# Mutating a minibinder against a Daphnia PRELI/MSF1 protein

Our target, from a PRELI/MSF1 domain-containing protein of Daphnia: MGKFTFQHIYEFPWELVTHTHLTKYPTEKEKNIVGTQIVDAKKGPGNQIYLKIVVTCLNVLPSVFRKLKVLDVPNILYEEECWIDTKKRFAQLKSRPVGFQNYAVLTESSTFSQASENPNWTLFTQEGVIEMIGFGRMSWLIEVFATKFLTRGAKRNVSIMEELMKERLEAFKLLAQ

Our starting minibinder, 63 residues long: MSKLEKEGRVFFSEVLKEEDLSIEDIVELIEALWKLNAGDEKSFEKVYKKLKKKVKKLRKKRK

Predicted complex (target, then binder):
Amino acid sequence: MGKFTFQHIYEFPWELVTHTHLTKYPTEKEKNIVGTQIVDAKKGPGNQIYLKIVVTCLNVLPSVFRKLKVLDVPNILYEEECWIDTKKRFAQLKSRPVGFQNYAVLTESSTFSQASENPNWTLFTQEGVIEMIGFGRMSWLIEVFATKFLTRGAKRNVSIMEELMKERLEAFKLLAQ
Amino acid sequence: MSKLEKEGRVFFSEVLKEEDLSIEDIVELIEALWKLNAGDEKSFEKVYKKLKKKVKKLRKKRK
């Protein structure tokens, strides 16, 4: 079983960070994301917002792993559930691949909250669990690769987010006046 | 980037805070911003202008 954790402080307001996360794709900064679709959406008490989004990603697994037929697919679908509370300035996200439940437990959990260091900054936390089922020695190889891949993906995502938010910060400040 | 595009991209933070706006309106704006990212400025502009007017009307009713 592989586990990873990641934390980052965005020097940007919670609203801008959360807004940018939901609207960042498609982008040429990340060409592996080829589709997004909202498949469920609800408002709860106190203006709590729930979204379920399916993201279509190009399969970039090395060819050695694609010898396993279940992994030899052109695209991987990820389902992301978002719970957003604009009054508390807290968002929780859970992500998982679609259609692999019999072969893997893979879950990612993330949060966006106000940073304790500065209320105008945003703390991003992410953690994940990866367990492959029934692949013998290939299971631990896939888990090691996936853990490293997801950690690098988190750093890449931070870079994309910061580039986008730098572009939007001036307009956001004017709106907040 | 046009003034309308710059304003529209940050307008979403106001939409998320607007308690009287429907979930369908929020979804419509998200999808329009995704279309804008893909180069479809016309689809985005139509949705943005509609929702900007709707939010303005909702805020007038509260005052």
């Amino acid at each position: 079983m592989g586990k990873f954790t990641f934390q980052h402080i965005y020097e940007f307001p919670w609203e801008l960070v959360t807004h940018t996360h939901l609207t960042k794709y498609p982008t040429e900064k990340e060409k592996n994301i080829v589709g997004t679709q909202i498949v469920d959406a609800k408002k709860g008490p106190g203006n709590q917002i729930y979204l379920k989004i399916v993201v279509t990603c190009l399969n970039v697994l090395p060819s050695v792993f694609r010898k396993l037929k279940v992994l030899d697919v052109p695209n991987i679908l990820y389902e992301e559930e978002c719970w957003i509370d604009t009054k508390k300035r807290f968002a929780q996200l859970k992500s998982r691949p679609v259609g692999f439940q019999n072969y893997a437990v893979l879950t990612e959990s993330s949060t966006f909250s106000q940073a304790s260091e500065n209320p105008n900054w945003t703390l991003f936390t992410q953690e994940g669990v990866i367990e492959m089922i029934g692949f013998g020695r290939m299971s631990w190889l896939i888990e090691v690769f996936a853990t490293k891949f997801l950690t690098r993906g988190a750093k890449r995502n931070v870079s994309i987010m910061e580039e986008l938010m730098k572009e939007r910060l001036e307009a956001f400040k004017l709106l907040a006046q | 980037m046009s003034k309308l595009e710059k304003e529209g991209r940050v307008f979403f933070s106001e939409v998320l805070k607007e308690e009287d706006l429907s979930i369908e309106d929020i979804v419509e704006l998200i999808e329009a911003l995704w279309k804008l990212n893909a180069g479809d400025e016309k689809s985005f502009e139509k949705v943005y202008k509609k929702l900007k007017k709707k939010v303005k009307k909702l805020r007038k009713k509260r005052k």

Let's begin with the site. The binder's first helix lay against target residues H19, L22, F172 and L175. The following loop hydrogen-bonded through its backbone to target K43, and the second helix covered target strand residues I38 and I49, reaching toward P26.

Every structure and outcome here was predicted by computer, and none was measured in an assay. Each design was compared with the parent sequence, the best so far, and its mutations were carried forward only if it did better.

## W34S/A38F

In the second helix, W34 hydrogen-bonded to the backbone of target L22 and lay against T23, I38 and I53. Binder A38 grazed target P26. As a result of W34S/A38F, much predicted affinity was lost. No reliable pose emerged, perhaps because small, polar serine could not replace the ring, or because phenylalanine did not fit.

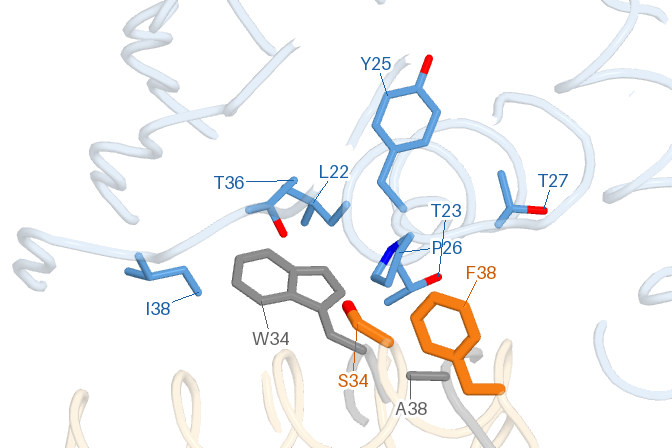
W34S/A38F near target L22, T23, P26 and I38, with old side chains gray, new ones orange and target residues blue. Dashes in these pictures mark polar contacts in a single prediction; only those that persist from model to model count as bonds in the text.

## R9K/F11Y/E14G

In the first helix, R9 made a backbone hydrogen bond to target H19 and sat against the like-charged R168. Binder F11 and E14 brushed target L175. For this variant, predicted affinity fell sharply. The binder settled differently, with K9 just reaching target R137 and W140 and the other two making no lasting contact.

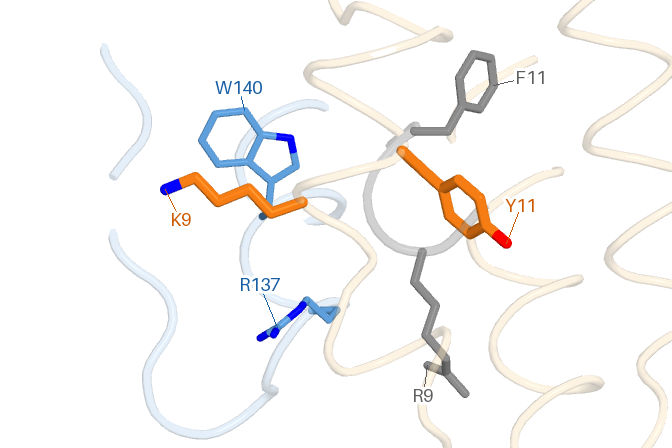
R9K/F11Y with target R137 and W140, the old binder laid onto the new pose.

## R9Y/F12Y/L16M

Here R9 changed along with F12, which touched target H19, L22 and T23, and binder L16, which touched target N47 and I49. Predicted affinity turned out higher, and this became the parent sequence. Y9 nestled against target L16, H19 and F172, Y12 kept target H19, and M16 preserved leucine's contacts. Trading a repelled charge for an aromatic ring plausibly helped, though that mutation was not tested alone.

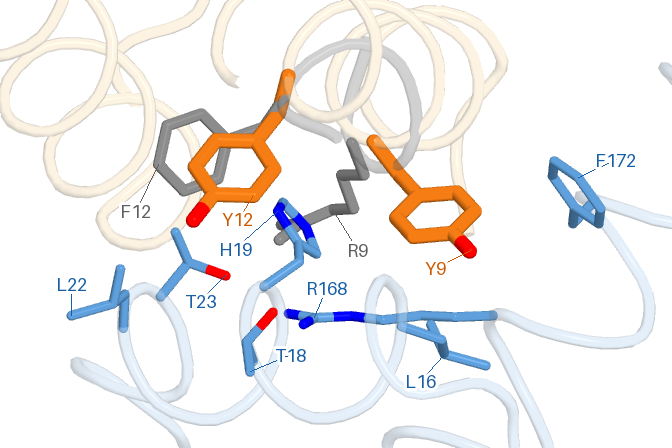
R9Y/F12Y among target L16, H19, L22, R168 and F172.

## I26R/E31Q/W34Y

Along the second helix, I26 rested on target I49, E31 skimmed target I38, and W34 bridged target L22 and the strands. Had these mutations gone ahead, the parent sequence would have been by far the better predicted binder. The variant found no dependable pose. Placing a charge against hydrophobic target I49 was one possible cause.

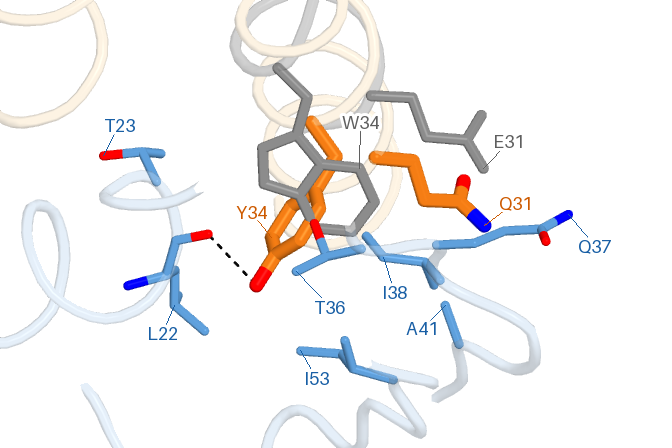
W34Y/E31Q near target L22, I38 and I53.

## M16G/E31N

M16, late in the first helix, touched target I49 and hydrogen-bonded through its backbone to target N47, while E31 hardly reached the target. In this variant, the binder's modelled hold was much weaker, and its placement was uncertain. Glycine removes packing and loosens helices, and either might have mattered.

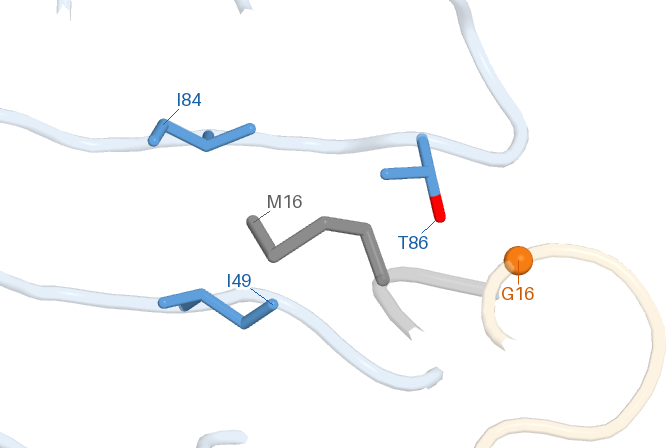
M16G near target I49, I84 and T86, the variant laid onto the earlier pose.

## S13V/K17M/E19K

S13 had no regular partner, but K17 formed a salt bridge with target E15, and loop residue E19 another with target K87. The mutated binder was predicted to underperform the parent sequence. V13 reached target H19, yet both bridges vanished, as did M16's bond to target N47. Those losses probably outweighed the gain.

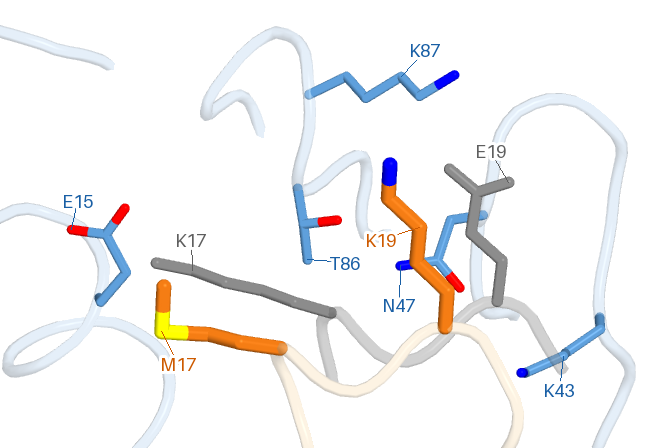
E19K/K17M with target E15, K43, N47 and K87.

## E18W/E19R/A38V

The backbones of E18 and E19 bonded to target K43, E19 also paired with target K87, and A38 lay near target P26. With these mutations, predicted affinity was lost. V38 met target P26 and R19 still touched target N47, but both positions in the loop let go of target K43, and the salt bridges to target K87 and E15 disappeared. The extra packing apparently could not compensate.

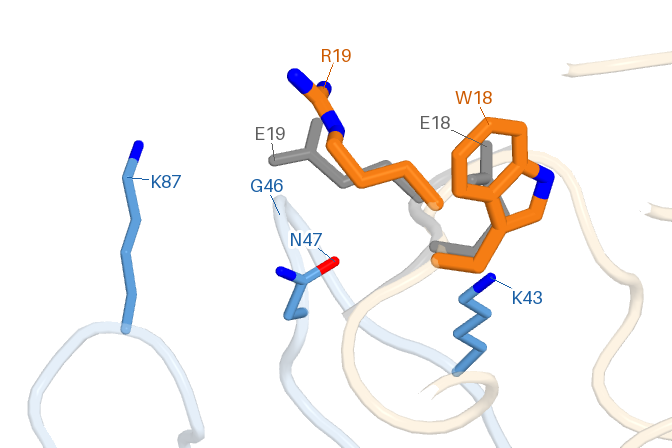
E19R/E18W beside target K43, N47 and K87.

## K17R/W34V

K17 paired with target E15, close to the positive R89, and W34 spanned target T36, Q37, I38 and I53. Relative to the parent sequence, computed affinity fell. R17 kept both charged neighbors, whereas V34 touched only target T23, and binder N37 slipped from target Y25 and P26. Reduced contact there was a possible explanation.

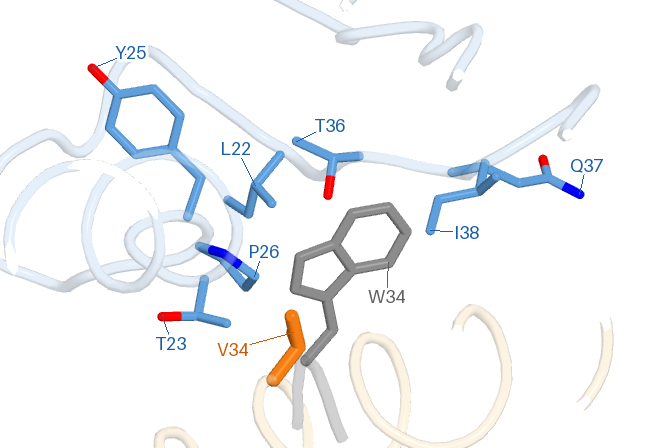
W34V with target L22, T23, Y25, P26 and I38.

## Y9F/E19P/W34V

W34V returned, now with changes to Y9, which sat on target L16, H19 and F172, and E19, the partner of target K87. Predicted affinity came out about unchanged, so the parent sequence stayed. F9 added target E15, P19 kept the backbone bond to target K43 without the salt bridge, and V34 met target T23. New hydrogen bonds from Y12 to target T18 and M16 to target T86 may have offset the losses.

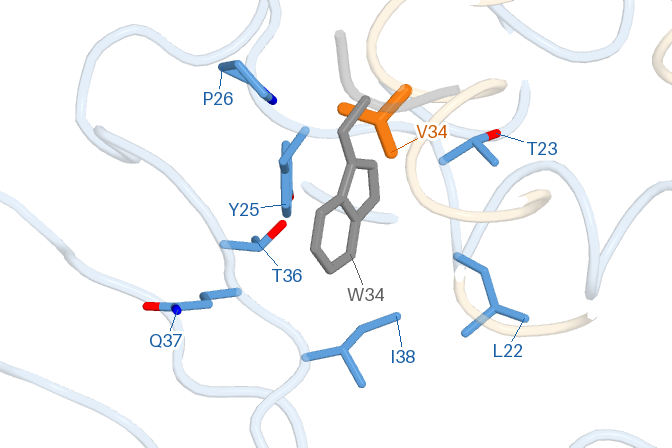
W34V beside target T23, T36, Q37 and I38.

## K6F/V10Y/I23G

K6 touched target A171 and V10 target L175, while I23, opening the second helix, lay across target A41, K42 and K43. The parent sequence remained much the better predicted binder. F6 found target F172 and L175, but Y10 had no stable contact and G23 scarcely met the strand. Losing the isoleucine probably loosened the adjoining loop, where E19 lost its bond to target K43.

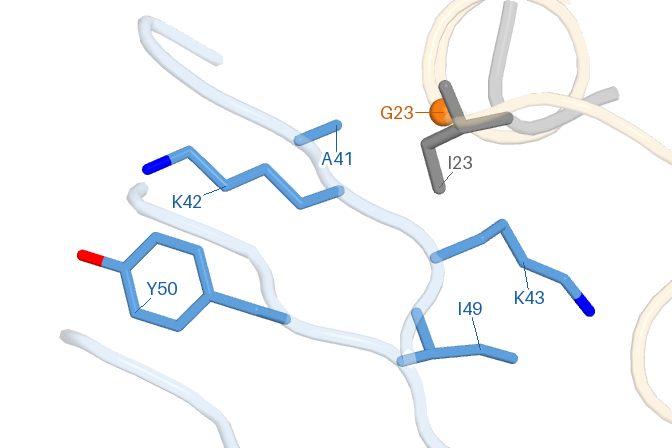
I23G against target A41, K42 and K43.

## K6Y/N37K/K63Q

K6 rested on target A171, N37 bonded to the backbone of target T23 and Y25, and terminal K63 had no partner. In this variant, the binder's predicted hold was stronger, giving us a new parent sequence. Y6 lay against target F172 and L175, K37 bonded to the backbone of target P26, and Q63 stayed free. An aromatic ring likely suited that hydrophobic patch, although K37 could have shared the credit. Notice that the gain came despite losing K17's bridge to target E15.

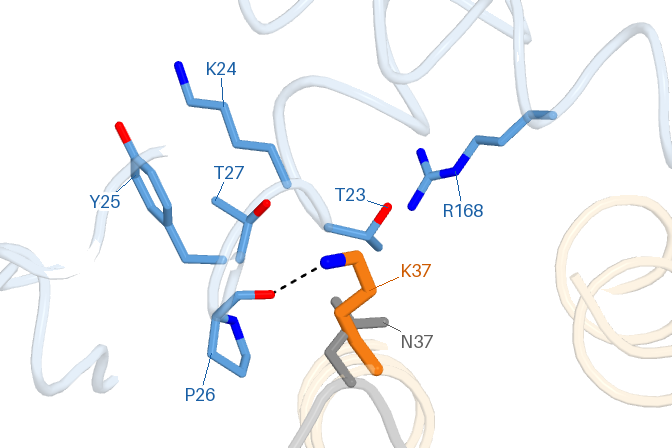
N37K by target T23, K24, Y25 and P26.

## Y12W/W34T

Y12 leaned on target H19 and L22, and W34 still bonded to the latter's backbone. This binder was predicted to fall far short of the parent sequence. W12 kept tyrosine's partners, but T34 only grazed target Y25 and P26, and binder I30, K37 and A38 lost packing. That suggested a less well seated second helix, though either mutation could have caused it.

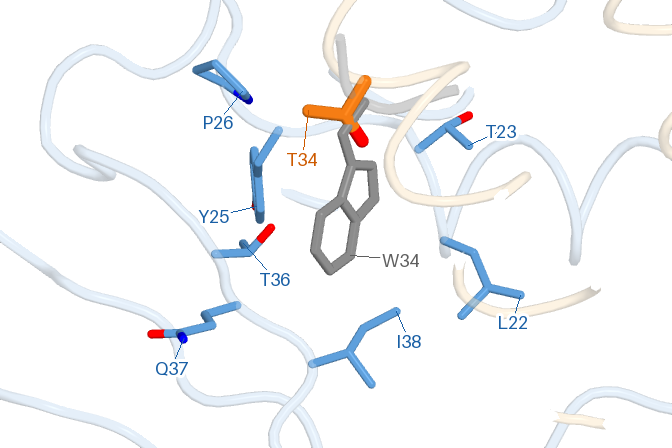
W34T near target L22, Y25, P26 and I38.

## S22N/I23V

Loop residue S22 brushed target K43, and I23 covered target A41 through K43. Predicted affinity was essentially neither gained nor lost, and the pair was not kept. N22 made no lasting contact, while V23 retained isoleucine's partners, so a smaller branched side chain seemed sufficient.

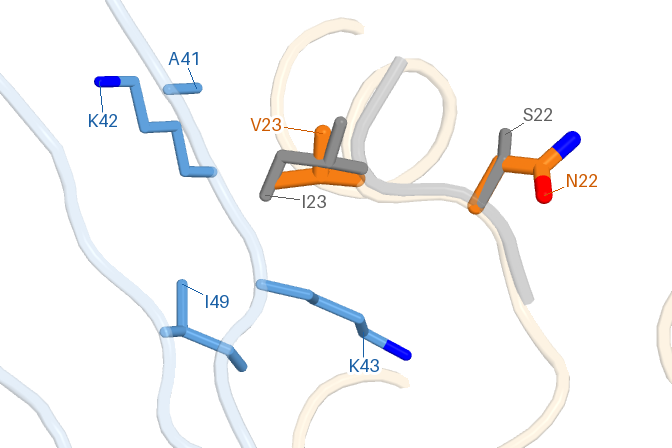
I23V/S22N along target A41, K42 and K43.

## S2R/Y12G

S2, near the binder's tip, just reached target L175, and Y12 sat on target H19 and L22. For this variant, predicted affinity stayed roughly level, and the parent sequence stood. R2 had no partner and G12 hardly met target H19. New contacts, including binder S13 with target H19, may have made up for the missing ring.

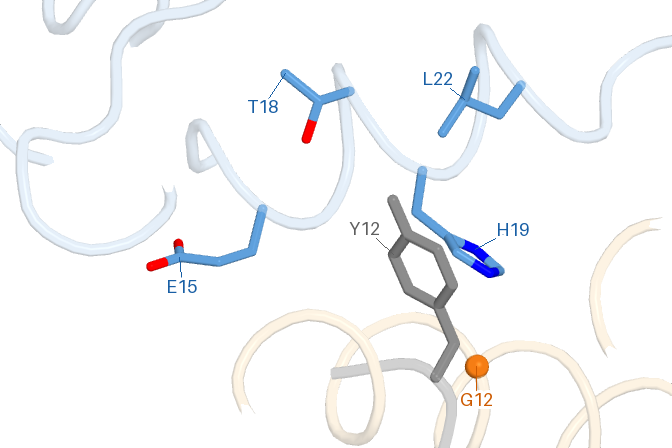
Y12G near target T18, H19 and L22.

## E5F/W34V

E5, early in the first helix, only skimmed target F172, while W34 lay on the target strands. Predicted affinity following E5F/W34V turned out higher, and both were carried forward. F5 fitted against target H19, R168 and F172, V34 touched target T23, and Y12 gained hydrogen bonds to target T18 and H19. Since the earlier designs containing W34V had not improved, the new ring was the likelier contributor, though it was never isolated.

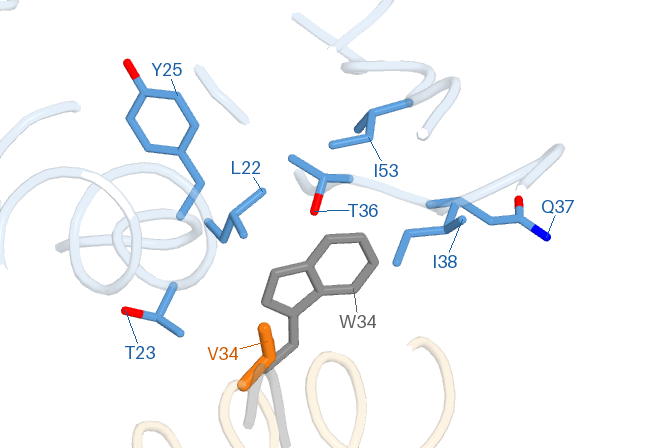
W34V among target L22, T23, I38 and I53.

## S13K/E19V/I23L

S13 lay at the edge of target E15, E19 engaged target K43, N47 and K87, and I23 covered target A41 through K43. Adopting these mutations would have left us with a far poorer predicted binder. No trustworthy pose emerged, so contacts could not tell us why.

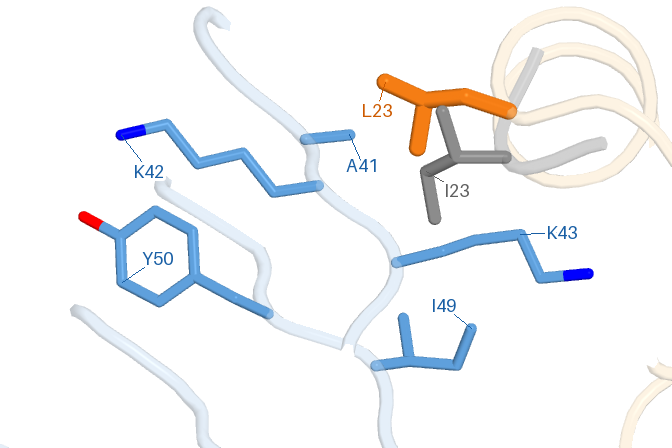
I23L beside target A41, K42, K43 and I49.

## Y6F/M16N/I23L

Y6 touched target F172, L175 and A176, M16 touched target I49 and I84, and I23 remained on its target strand. In this variant, the binder's expected hold was much weaker, with no convincing placement. Polar asparagine may have suited its hydrophobic surroundings poorly, but I23L, shared with the previous design, was also suspect.

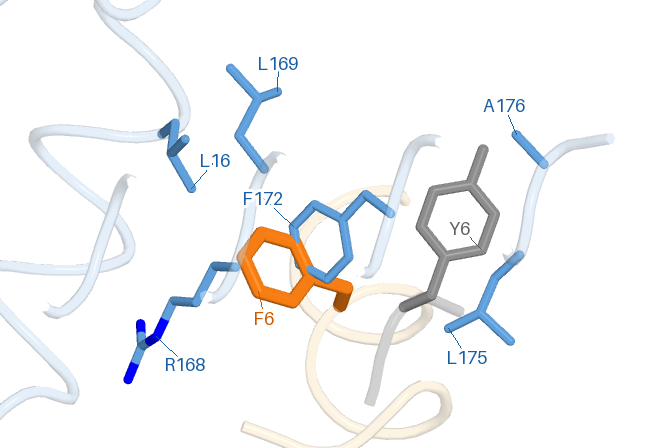
Y6F near target F172, L175 and A176, the variant laid onto the earlier pose.

## E5F/K6Y/R9Y/F12Y/L16M/W34V/N37K/K63Q

These accumulated mutations gave the best design overall, predicted to bind far better than the start, with a confidently modelled interface.

Its sequence: MSKLFYEGYVFYSEVMKEEDLSIEDIVELIEALVKLKAGDEKSFEKVYKKLKKKVKKLRKKRQ

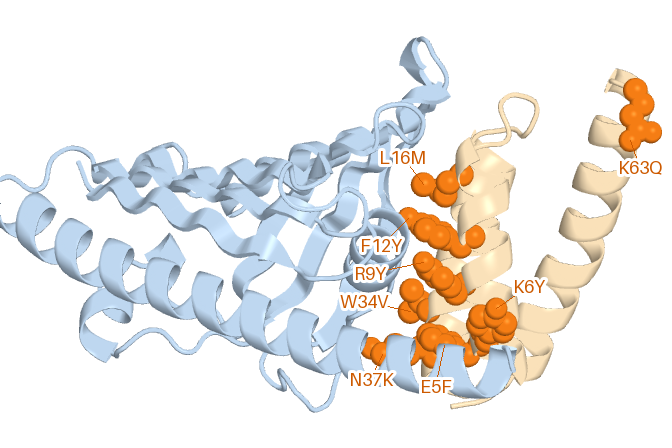
The final complex, with the target pale blue, the binder pale orange and side chains that differ from the start as orange spheres.

So what did this target want? The predictions favored aromatic rings at binder positions 5, 6 and 9, covering target L16, H19, F172 and L175. They favored a hydrophobic side chain such as methionine at binder position 16, against target I49 and I84, and isoleucine or valine at binder position 23. The best design also kept hydrophobic I26, V27 and I30, a loop backbone bonded to target K43, E19 paired with target K87, and K37 bonded to target backbone around P26.

Binder position 12 could lose its ring, 19 could take proline, and 34 could trade tryptophan for valine, each alongside suitable companion mutations. The predictions disfavored designs with glycine or asparagine at 16, a positive charge or valine at 19, glycine or leucine at 23, arginine at 26, or serine, threonine or tyrosine at 34. Because mutations always came in groups, each of these preferences remained an inference.